Scientist: The target is the antibiotic biosynthesis monooxygenase from Gaiella sp.

Target sequence: MFARVTTYELEEGRASESIDVFEPAIGRIRDLDGFVDAYFLVERDGRHAVTMTLWETLDTMERSRVSASSARTEAARDAGAEVTSTYELEVGIHSGASDAGRAMLGGRSRM

Starting binder: MSEESWEKVKDRLRAALRSGPKRREALRRVIRSAIEAEGGDFDLEEFLQRLAELDADSNELDLVVSVVYQAYEEYNQ

Folding the sequences together gives this model.
Amino acid sequence: MFARVTTYELEEGRASESIDVFEPAIGRIRDLDGFVDAYFLVERDGRHAVTMTLWETLDTMERSRVSASSARTEAARDAGAEVTSTYELEVGIHSGASDAGRAMLGGRSRM
Amino acid sequence: MSEESWEKVKDRLRAALRSGPKRREALRRVIRSAIEAEGGDFDLEEFLQRLAELDADSNELDLVVSVVYQAYEEYNQ
Repeated sequence: MFARVTTYELEEGRASESIDVFEPAIGRIRDLDGFVDAYFLVERDGRHAVTMTLWETLDTMERSRVSASSARTEAARDAGAEVTSTYELEVGIHSGASDAGRAMLGGRSRM
Repeated sequence: MSEESWEKVKDRLRAALRSGPKRREALRRVIRSAIEAEGGDFDLEEFLQRLAELDADSNELDLVVSVVYQAYEEYNQ
């Protein structure tokens, strides 16, 4: 499993608005082959944000590069955010909740 | 954009990415020239999708994509 991690610098006080702007960009990435999961993370009381997208294979992560770059660049422009760095990584450790807990969760609102 | 035009643009983008500290300016020149050559026929989405043909890492792609948006806005002002 592979991850692309991008860091951003937000305008001060804009974290909540940035969540709304980045949600559609993640929606565009979600439909790509090999997509596993995505997170948009914001620093409480700060200016940093992170996207992390998870991919089944190195090949599917690499094939997603242009679509992902386009989606995040557009979202960053719309949010007044700056893309600061992107890393492509292999997942070394993955630890999660039990499958039983996951099976009992209904839909959750995503921001 | 024709295949012949794209091959020229692709080669120039690769050269621009190797320009070191001046690569943003070099990219801007290549991309502005490509937009001007197509005029009203320039297709932003097609151009962005064709960037997959570059063997560029994600940081290089973010730089190229950023310059594409900047140059496209400047042309259409």

Colleague: All structures and binding effects here are computed predictions, with no experimental measurement behind them.

Scientist: The binder's S66, in helix 4, only grazes target T73. What's the verdict on S66N?

Colleague: Neutral, with predicted binding about the same. The longer asparagine rests against T73, but apparently adds too little to matter. The starting design remains our reference.

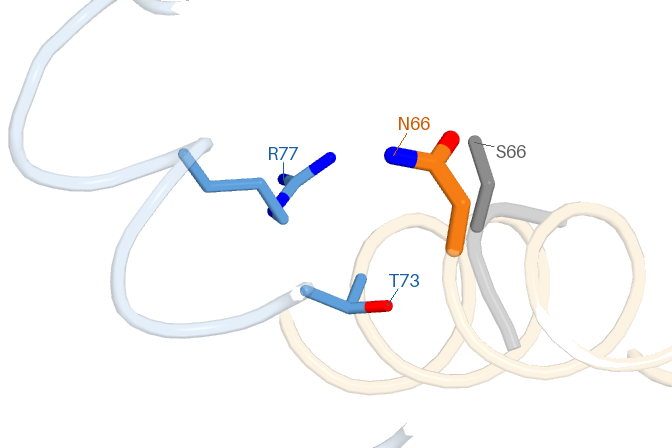
S66N beside target T73 and R77, with the old side chain gray, the new one orange and target residues blue. In every panel, a dashed line is a polar contact in that particular model; only those that persist from model to model count as bonds in the text.

Scientist: Binder L51, in helix 3, brushes target V66, and binder Y69, in helix 4, lies against target T73 and R77. With L51V+Y69H, is binding tightened or loosened?

Colleague: Loosened, by the look of the prediction, and no reliable bound structure emerges. Both side chains shrink, which might cost packing within the binder or against the target, but I can't separate the two.

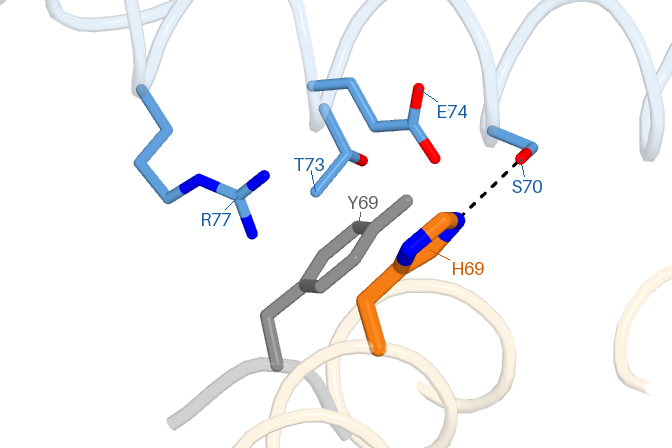
Y69H with target S70, T73, E74 and R77.

Scientist: In helix 4, binder V65 packs against target T73, and binder E73 forms a salt bridge with target R77. What does V65A+E73L do to affinity?

Colleague: It lowers predicted affinity sharply, leaving the binder's placement uncertain. Alanine offers less packing surface and leucine cannot pair with a charge, so either could be responsible.

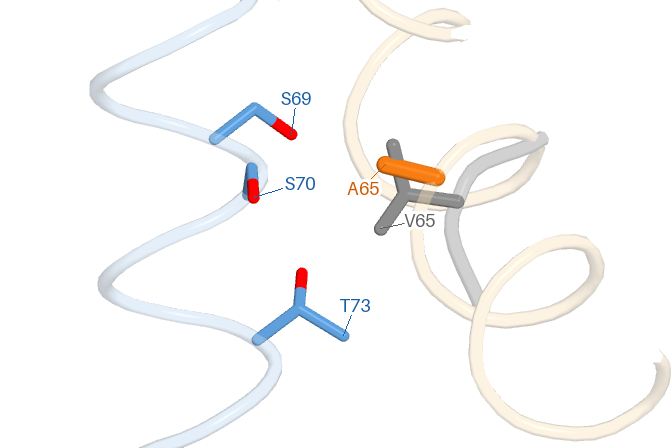
V65A with target S69, S70 and T73.

Scientist: Binder S58, also in helix 4, touches target T86 and hydrogen-bonds to target E88. Is S58D worth synthesizing for tighter binding?

Colleague: Probably not; modelled binding looks unchanged. Aspartate gains salt bridges to target R4 and R72, but sits near the negative E88. Binder N59 and D62 also lose their hydrogen bonds to target T86, so gains and losses may cancel.

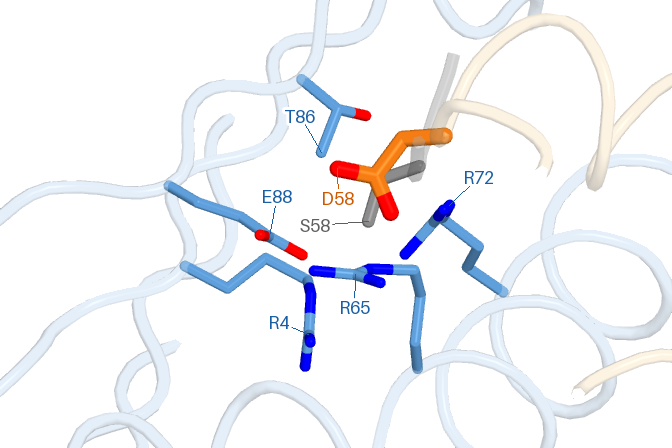
S58D among target R4, R65, R72, T86 and E88.

Scientist: Binder Q49, in helix 3, has only glancing contact with target V66. True or false: Q49K would cost some binding.

Colleague: False; binding is predicted to hold. Lysine skims V66 just as lightly, and its charge finds no target partner. The reference stays.

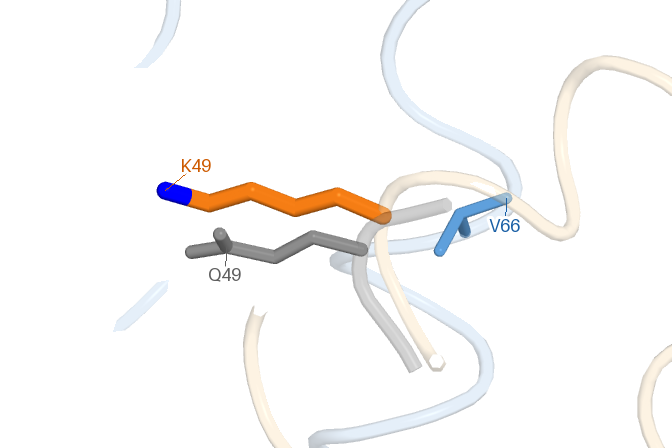
Q49K near target V66.

Scientist: Binder L61, in helix 4, nestles against target R65, V66 and S69. Which direction does binding move if we change it along with Q49, in Q49N+L61R?

Colleague: Steeply downward in the prediction, with no trustworthy pose. Arginine would put a positive charge beside target R65 and disturb a nonpolar contact. That's a plausible cause, though Q49N may contribute.

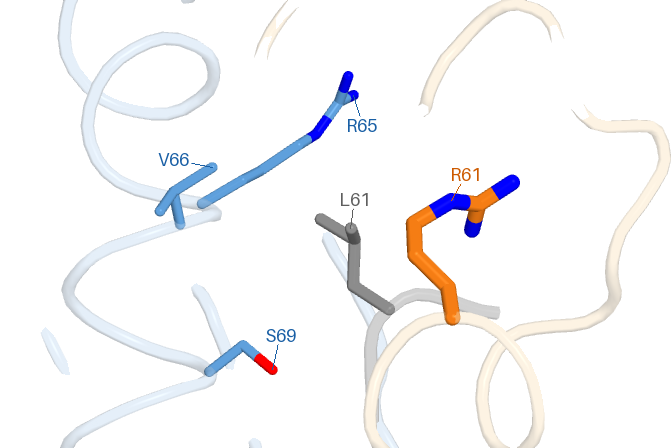
L61R with target R65, V66 and S69.

Scientist: Back to binder L51 and its light touch on target V66. What's the verdict on L51I?

Colleague: Unfavourable, with weaker predicted binding and no dependable complex. So small a contact hardly explains that. Perhaps leucine's shape helps seat helix 3 within the binder, and isoleucine, branching nearer the backbone, fits less well.

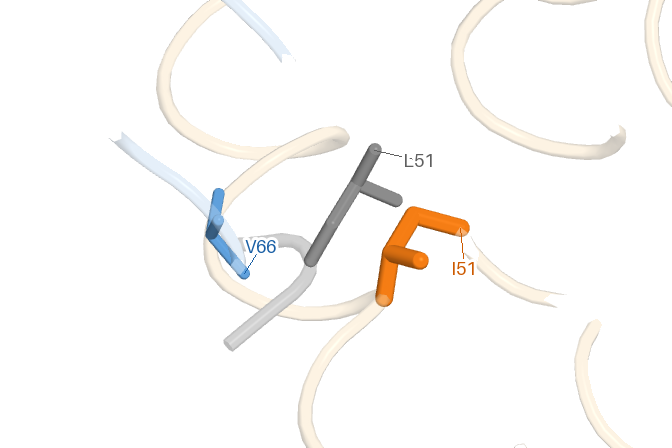
L51I near target V66.

Scientist: Binder Q70, in helix 4, hardly reaches target R77. With Q70N, is binding tightened or loosened?

Colleague: Tightened, according to the model. Asparagine hydrogen-bonds to R77, probably because the shorter side chain holds its amide in a better place. This mutant becomes the reference.

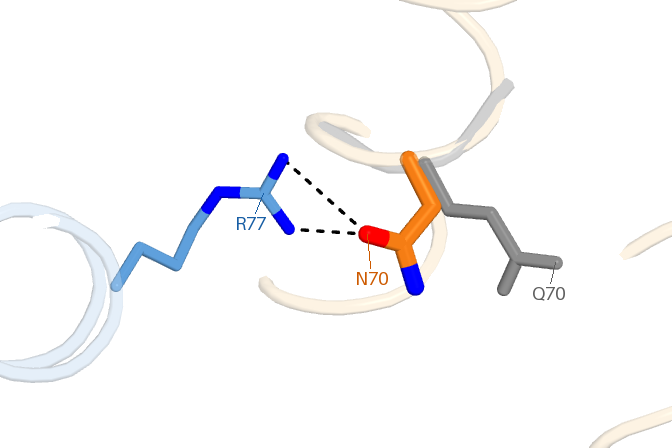
Q70N beside target R77.

Scientist: What does L51F, replacing the leucine that brushes target V66, do to affinity?

Colleague: Lowers it, as computed. Phenylalanine makes no lasting target contact. Binder L48 gains packing on target V66 while binder L61 loses it, and binder S58 and N59 lose their hydrogen bonds to target E88 and T86. The bulky ring may shift how the helices sit, again suggesting that leucine's shape matters.

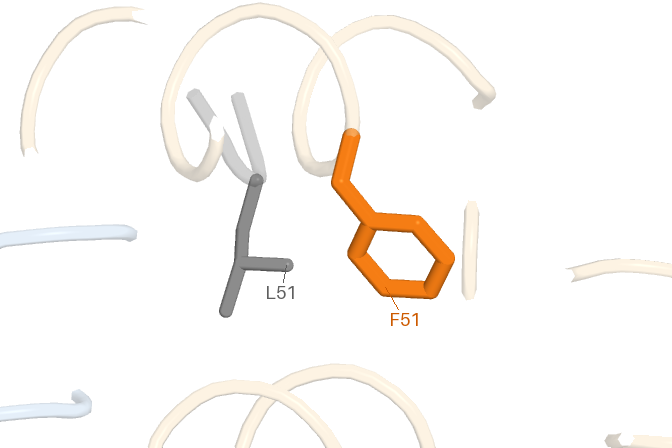
L51F, with no target residue close enough to be drawn.

Scientist: With N70 in place, binder S66 lightly touches target T73 and R77. Is S66N worth synthesizing on this background?

Colleague: Probably not; predicted binding stays level. Asparagine makes the same faint contacts as serine, so we keep the reference.

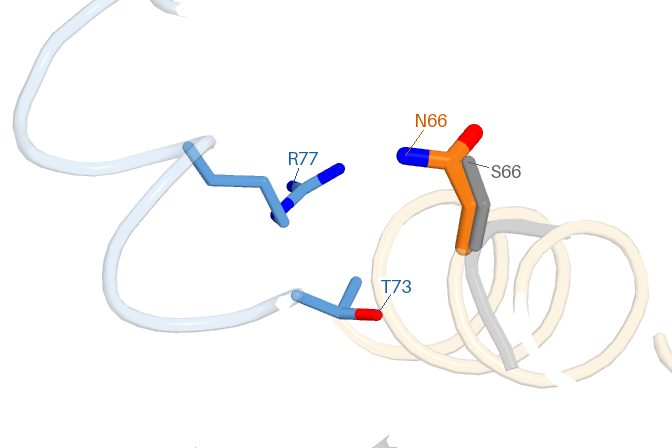
S66N near target T73 and R77.

Scientist: Binder Y69 lies on target T73 and R77, and binder N70 hydrogen-bonds to that arginine. True or false: Y69F+N70D would cost some binding.

Colleague: False; it gains predicted binding. Phenylalanine keeps the ring's contacts and adds target E74, while aspartate turns the hydrogen bond into a salt bridge with R77. Better packing and charge pairing could each help, and both changes enter the reference.

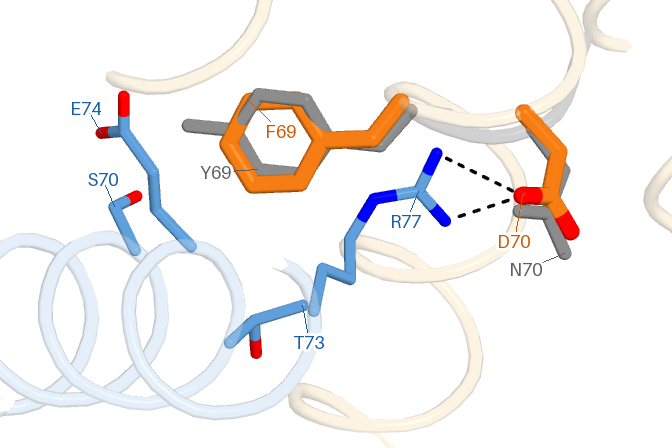
Y69F+N70D with target S70, T73, E74 and R77.

Scientist: Binder Q49 skims target V66, and binder N59, in helix 4, hydrogen-bonds to the backbone of target T86. Which direction does binding move with Q49I+N59S?

Colleague: Downward, the model says. Isoleucine still only skims V66, serine has no stable target contact, and binder D62 loses its hydrogen bond to T86. Serine may be too short to reach that strand, though Q49I could share the blame.

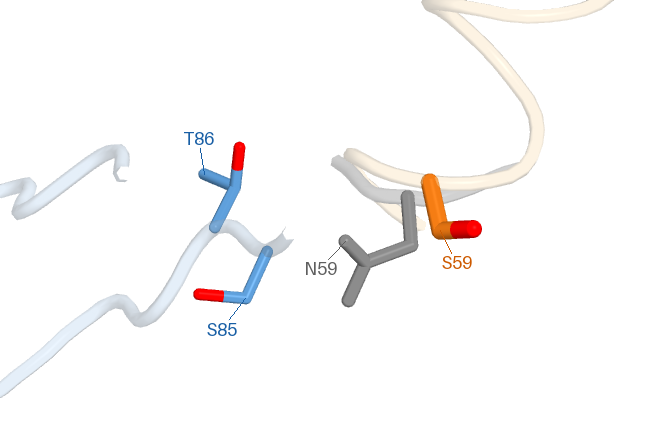
N59S with target S85 and T86.

Scientist: Binder S58 still contacts target T86 and E88, and binder S66 grazes target T73 and R77. What's the verdict on S58D+S66N?

Colleague: Favourable: predicted binding improves, and this is the new reference. D58 forms salt bridges with target R4 and R72, while N66 packs against T73 and hydrogen-bonds to R77. That seems to outweigh the nearby charge of E88 and the hydrogen bonds binder N59 and D62 lose to T86. Each change was neutral alone in earlier backgrounds, so the gain may depend on their pairing or on F69 and D70.

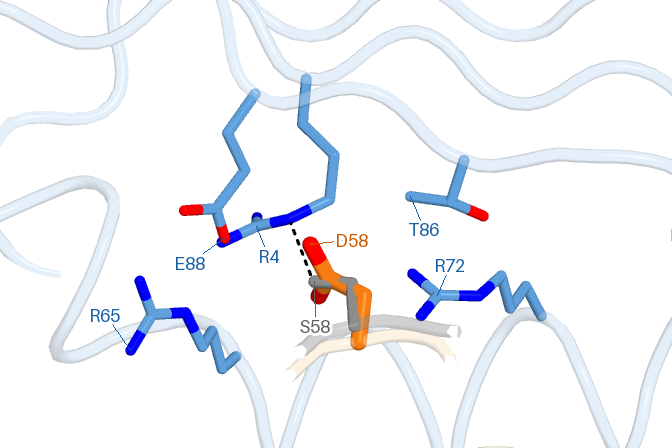
S58D among target R4, R65, R72, T86 and E88.

Scientist: Binder D58 now bridges target R4 and R72, next to T86 and E88. With D58E, is binding tightened or loosened?

Colleague: Greatly loosened in the prediction. Glutamate keeps both salt bridges and adds another to target R65, so its contacts don't explain the drop. Binder D62 does lose a backbone hydrogen bond to target S69, hinting that the extra length nudges the helix out of place.

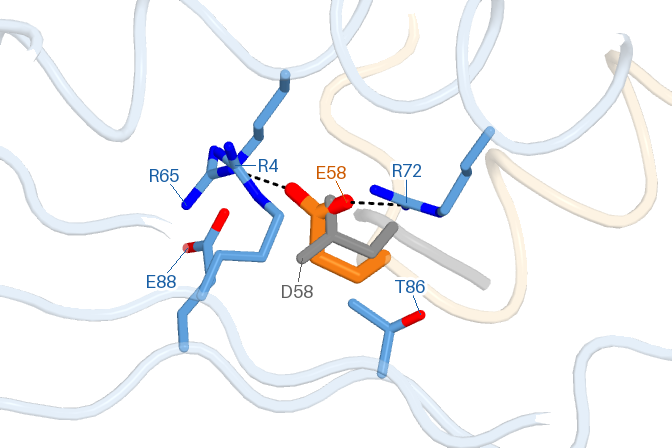
D58E among target R4, R65, R72, T86 and E88.

Scientist: Take that same D58 together with binder N66, which touches target T73 and hydrogen-bonds to R77. What does D58N+N66L do to affinity?

Colleague: Lowers the expected affinity. N58 hydrogen-bonds to target R72 and E88 but has no salt bridges, and L66 keeps the T73 packing without bonding to R77. Either loss at the arginines could account for it.

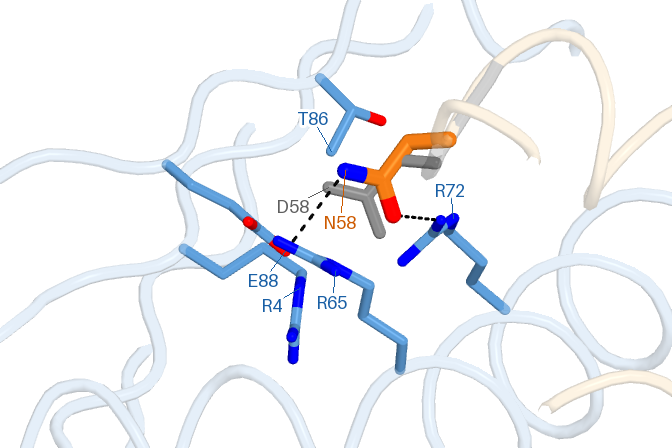
D58N among target R4, R65, R72, T86 and E88.

Scientist: Binder V65 rests on target T73. Is V65H worth synthesizing?

Colleague: No, it's predicted to bind far worse, and no convincing complex forms. A larger, polar ring probably fits badly where a compact nonpolar side chain meets the target helix.

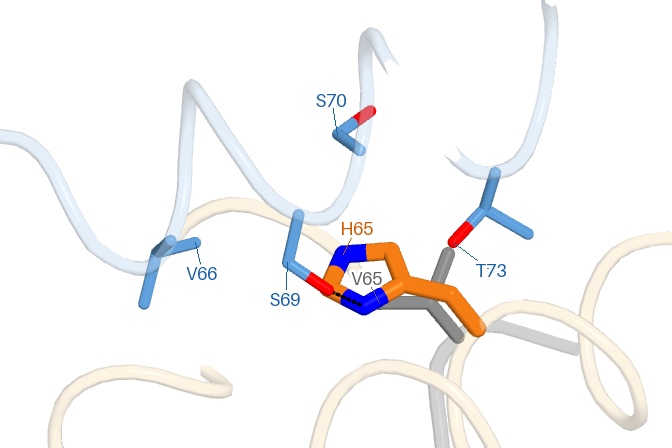
V65H with target V66, S69, S70 and T73.

Scientist: Binder D58 pairs with target R4 and R72, while binder D62, a helical turn along, bonds to target S69 and R72. True or false: D58Y+D62E would cost some binding.

Colleague: True, a great deal of predicted binding is lost. Tyrosine lies against target R65, T86, Y87 and E88 but forfeits the salt bridges. E62 still contacts S69 and R72, minus the backbone hydrogen bond to S69, and binder N66 loses a hydrogen bond to target R77. Either larger side chain might displace the helix.

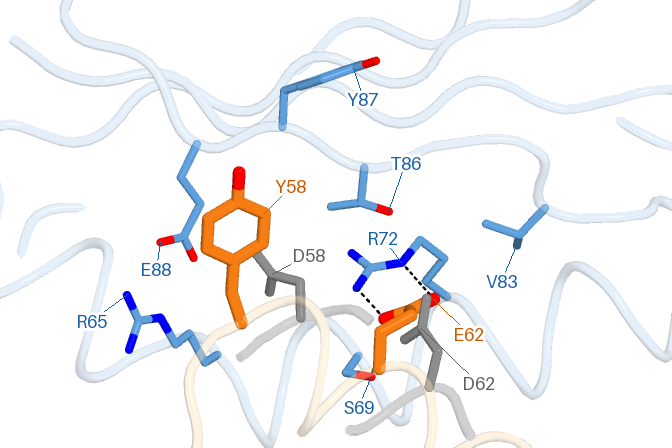
D58Y+D62E with target R65, S69, R72, V83, T86, Y87 and E88.

Scientist: Binder L48, in helix 3, just brushes target V66 and S70. Which direction does binding move with L48I?

Colleague: Upward, as modelled, so it joins the reference. Isoleucine's own contacts remain faint, but neighbouring binder Q49 gains a hydrogen bond to target S67. The benefit may be indirect, through a small adjustment of helix 3.

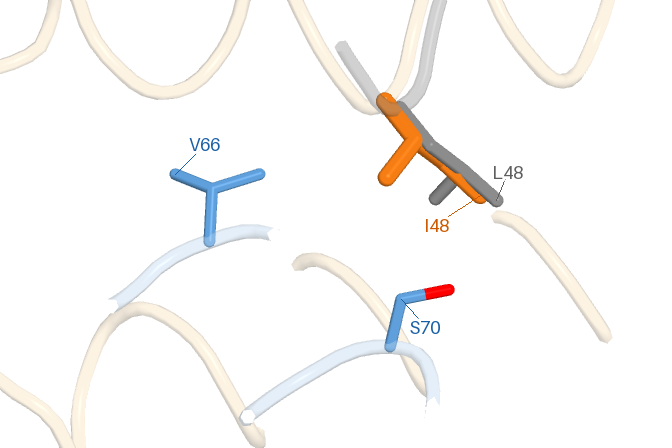
L48I near target V66 and S70.

Scientist: Which design comes out best overall?

Colleague: That one, carrying L48I+S58D+S66N+Y69F+Q70D. It has a confidently modelled interface and is predicted to bind far better than the starting design.

Final binder: MSEESWEKVKDRLRAALRSGPKRREALRRVIRSAIEAEGGDFDLEEFIQRLAELDADDNELDLVVNVVFDAYEEYNQ

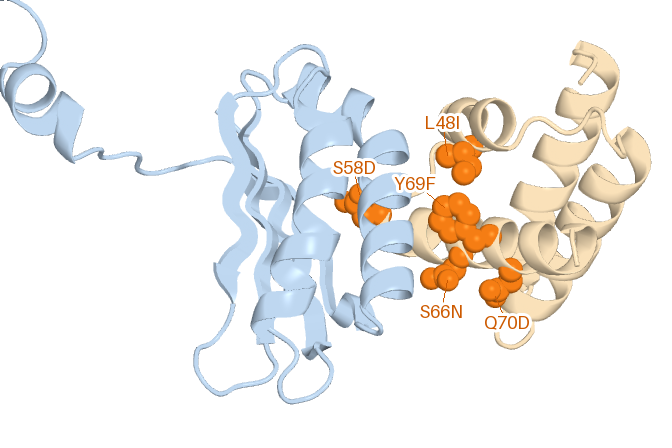
The whole final complex, with the target pale blue, the binder pale orange and side chains that differ from the start as orange spheres.

Scientist: So what does this target want from a binder?

Colleague: The predictions favour a helix, here helix 4, with acidic groups near both ends and nonpolar packing between them. At one end, short aspartates at binder positions 58 and 62 meet target R4 and R72, with D62 also bonding to target S69. At the other, binder N66, D70 and E73 gather around target R77, while binder F69 covers target T73, E74 and R77. In between, binder L61 packs against target R65 and V66, and the compact binder V65 against target T73. Helix 3 lends support, with binder A52 on target V66, binder Q49 bonding to target S67, and isoleucine preferred at 48.

The predictions argue against replacing binder L51, despite its scant target contact, and against histidine at 65 or side chains longer than aspartate at 58. Arginine at 61 and the loss of an acid at 73 are also suspect, though each appears only alongside another change. Charge pairing seems to help this binder only when the side chain also fits.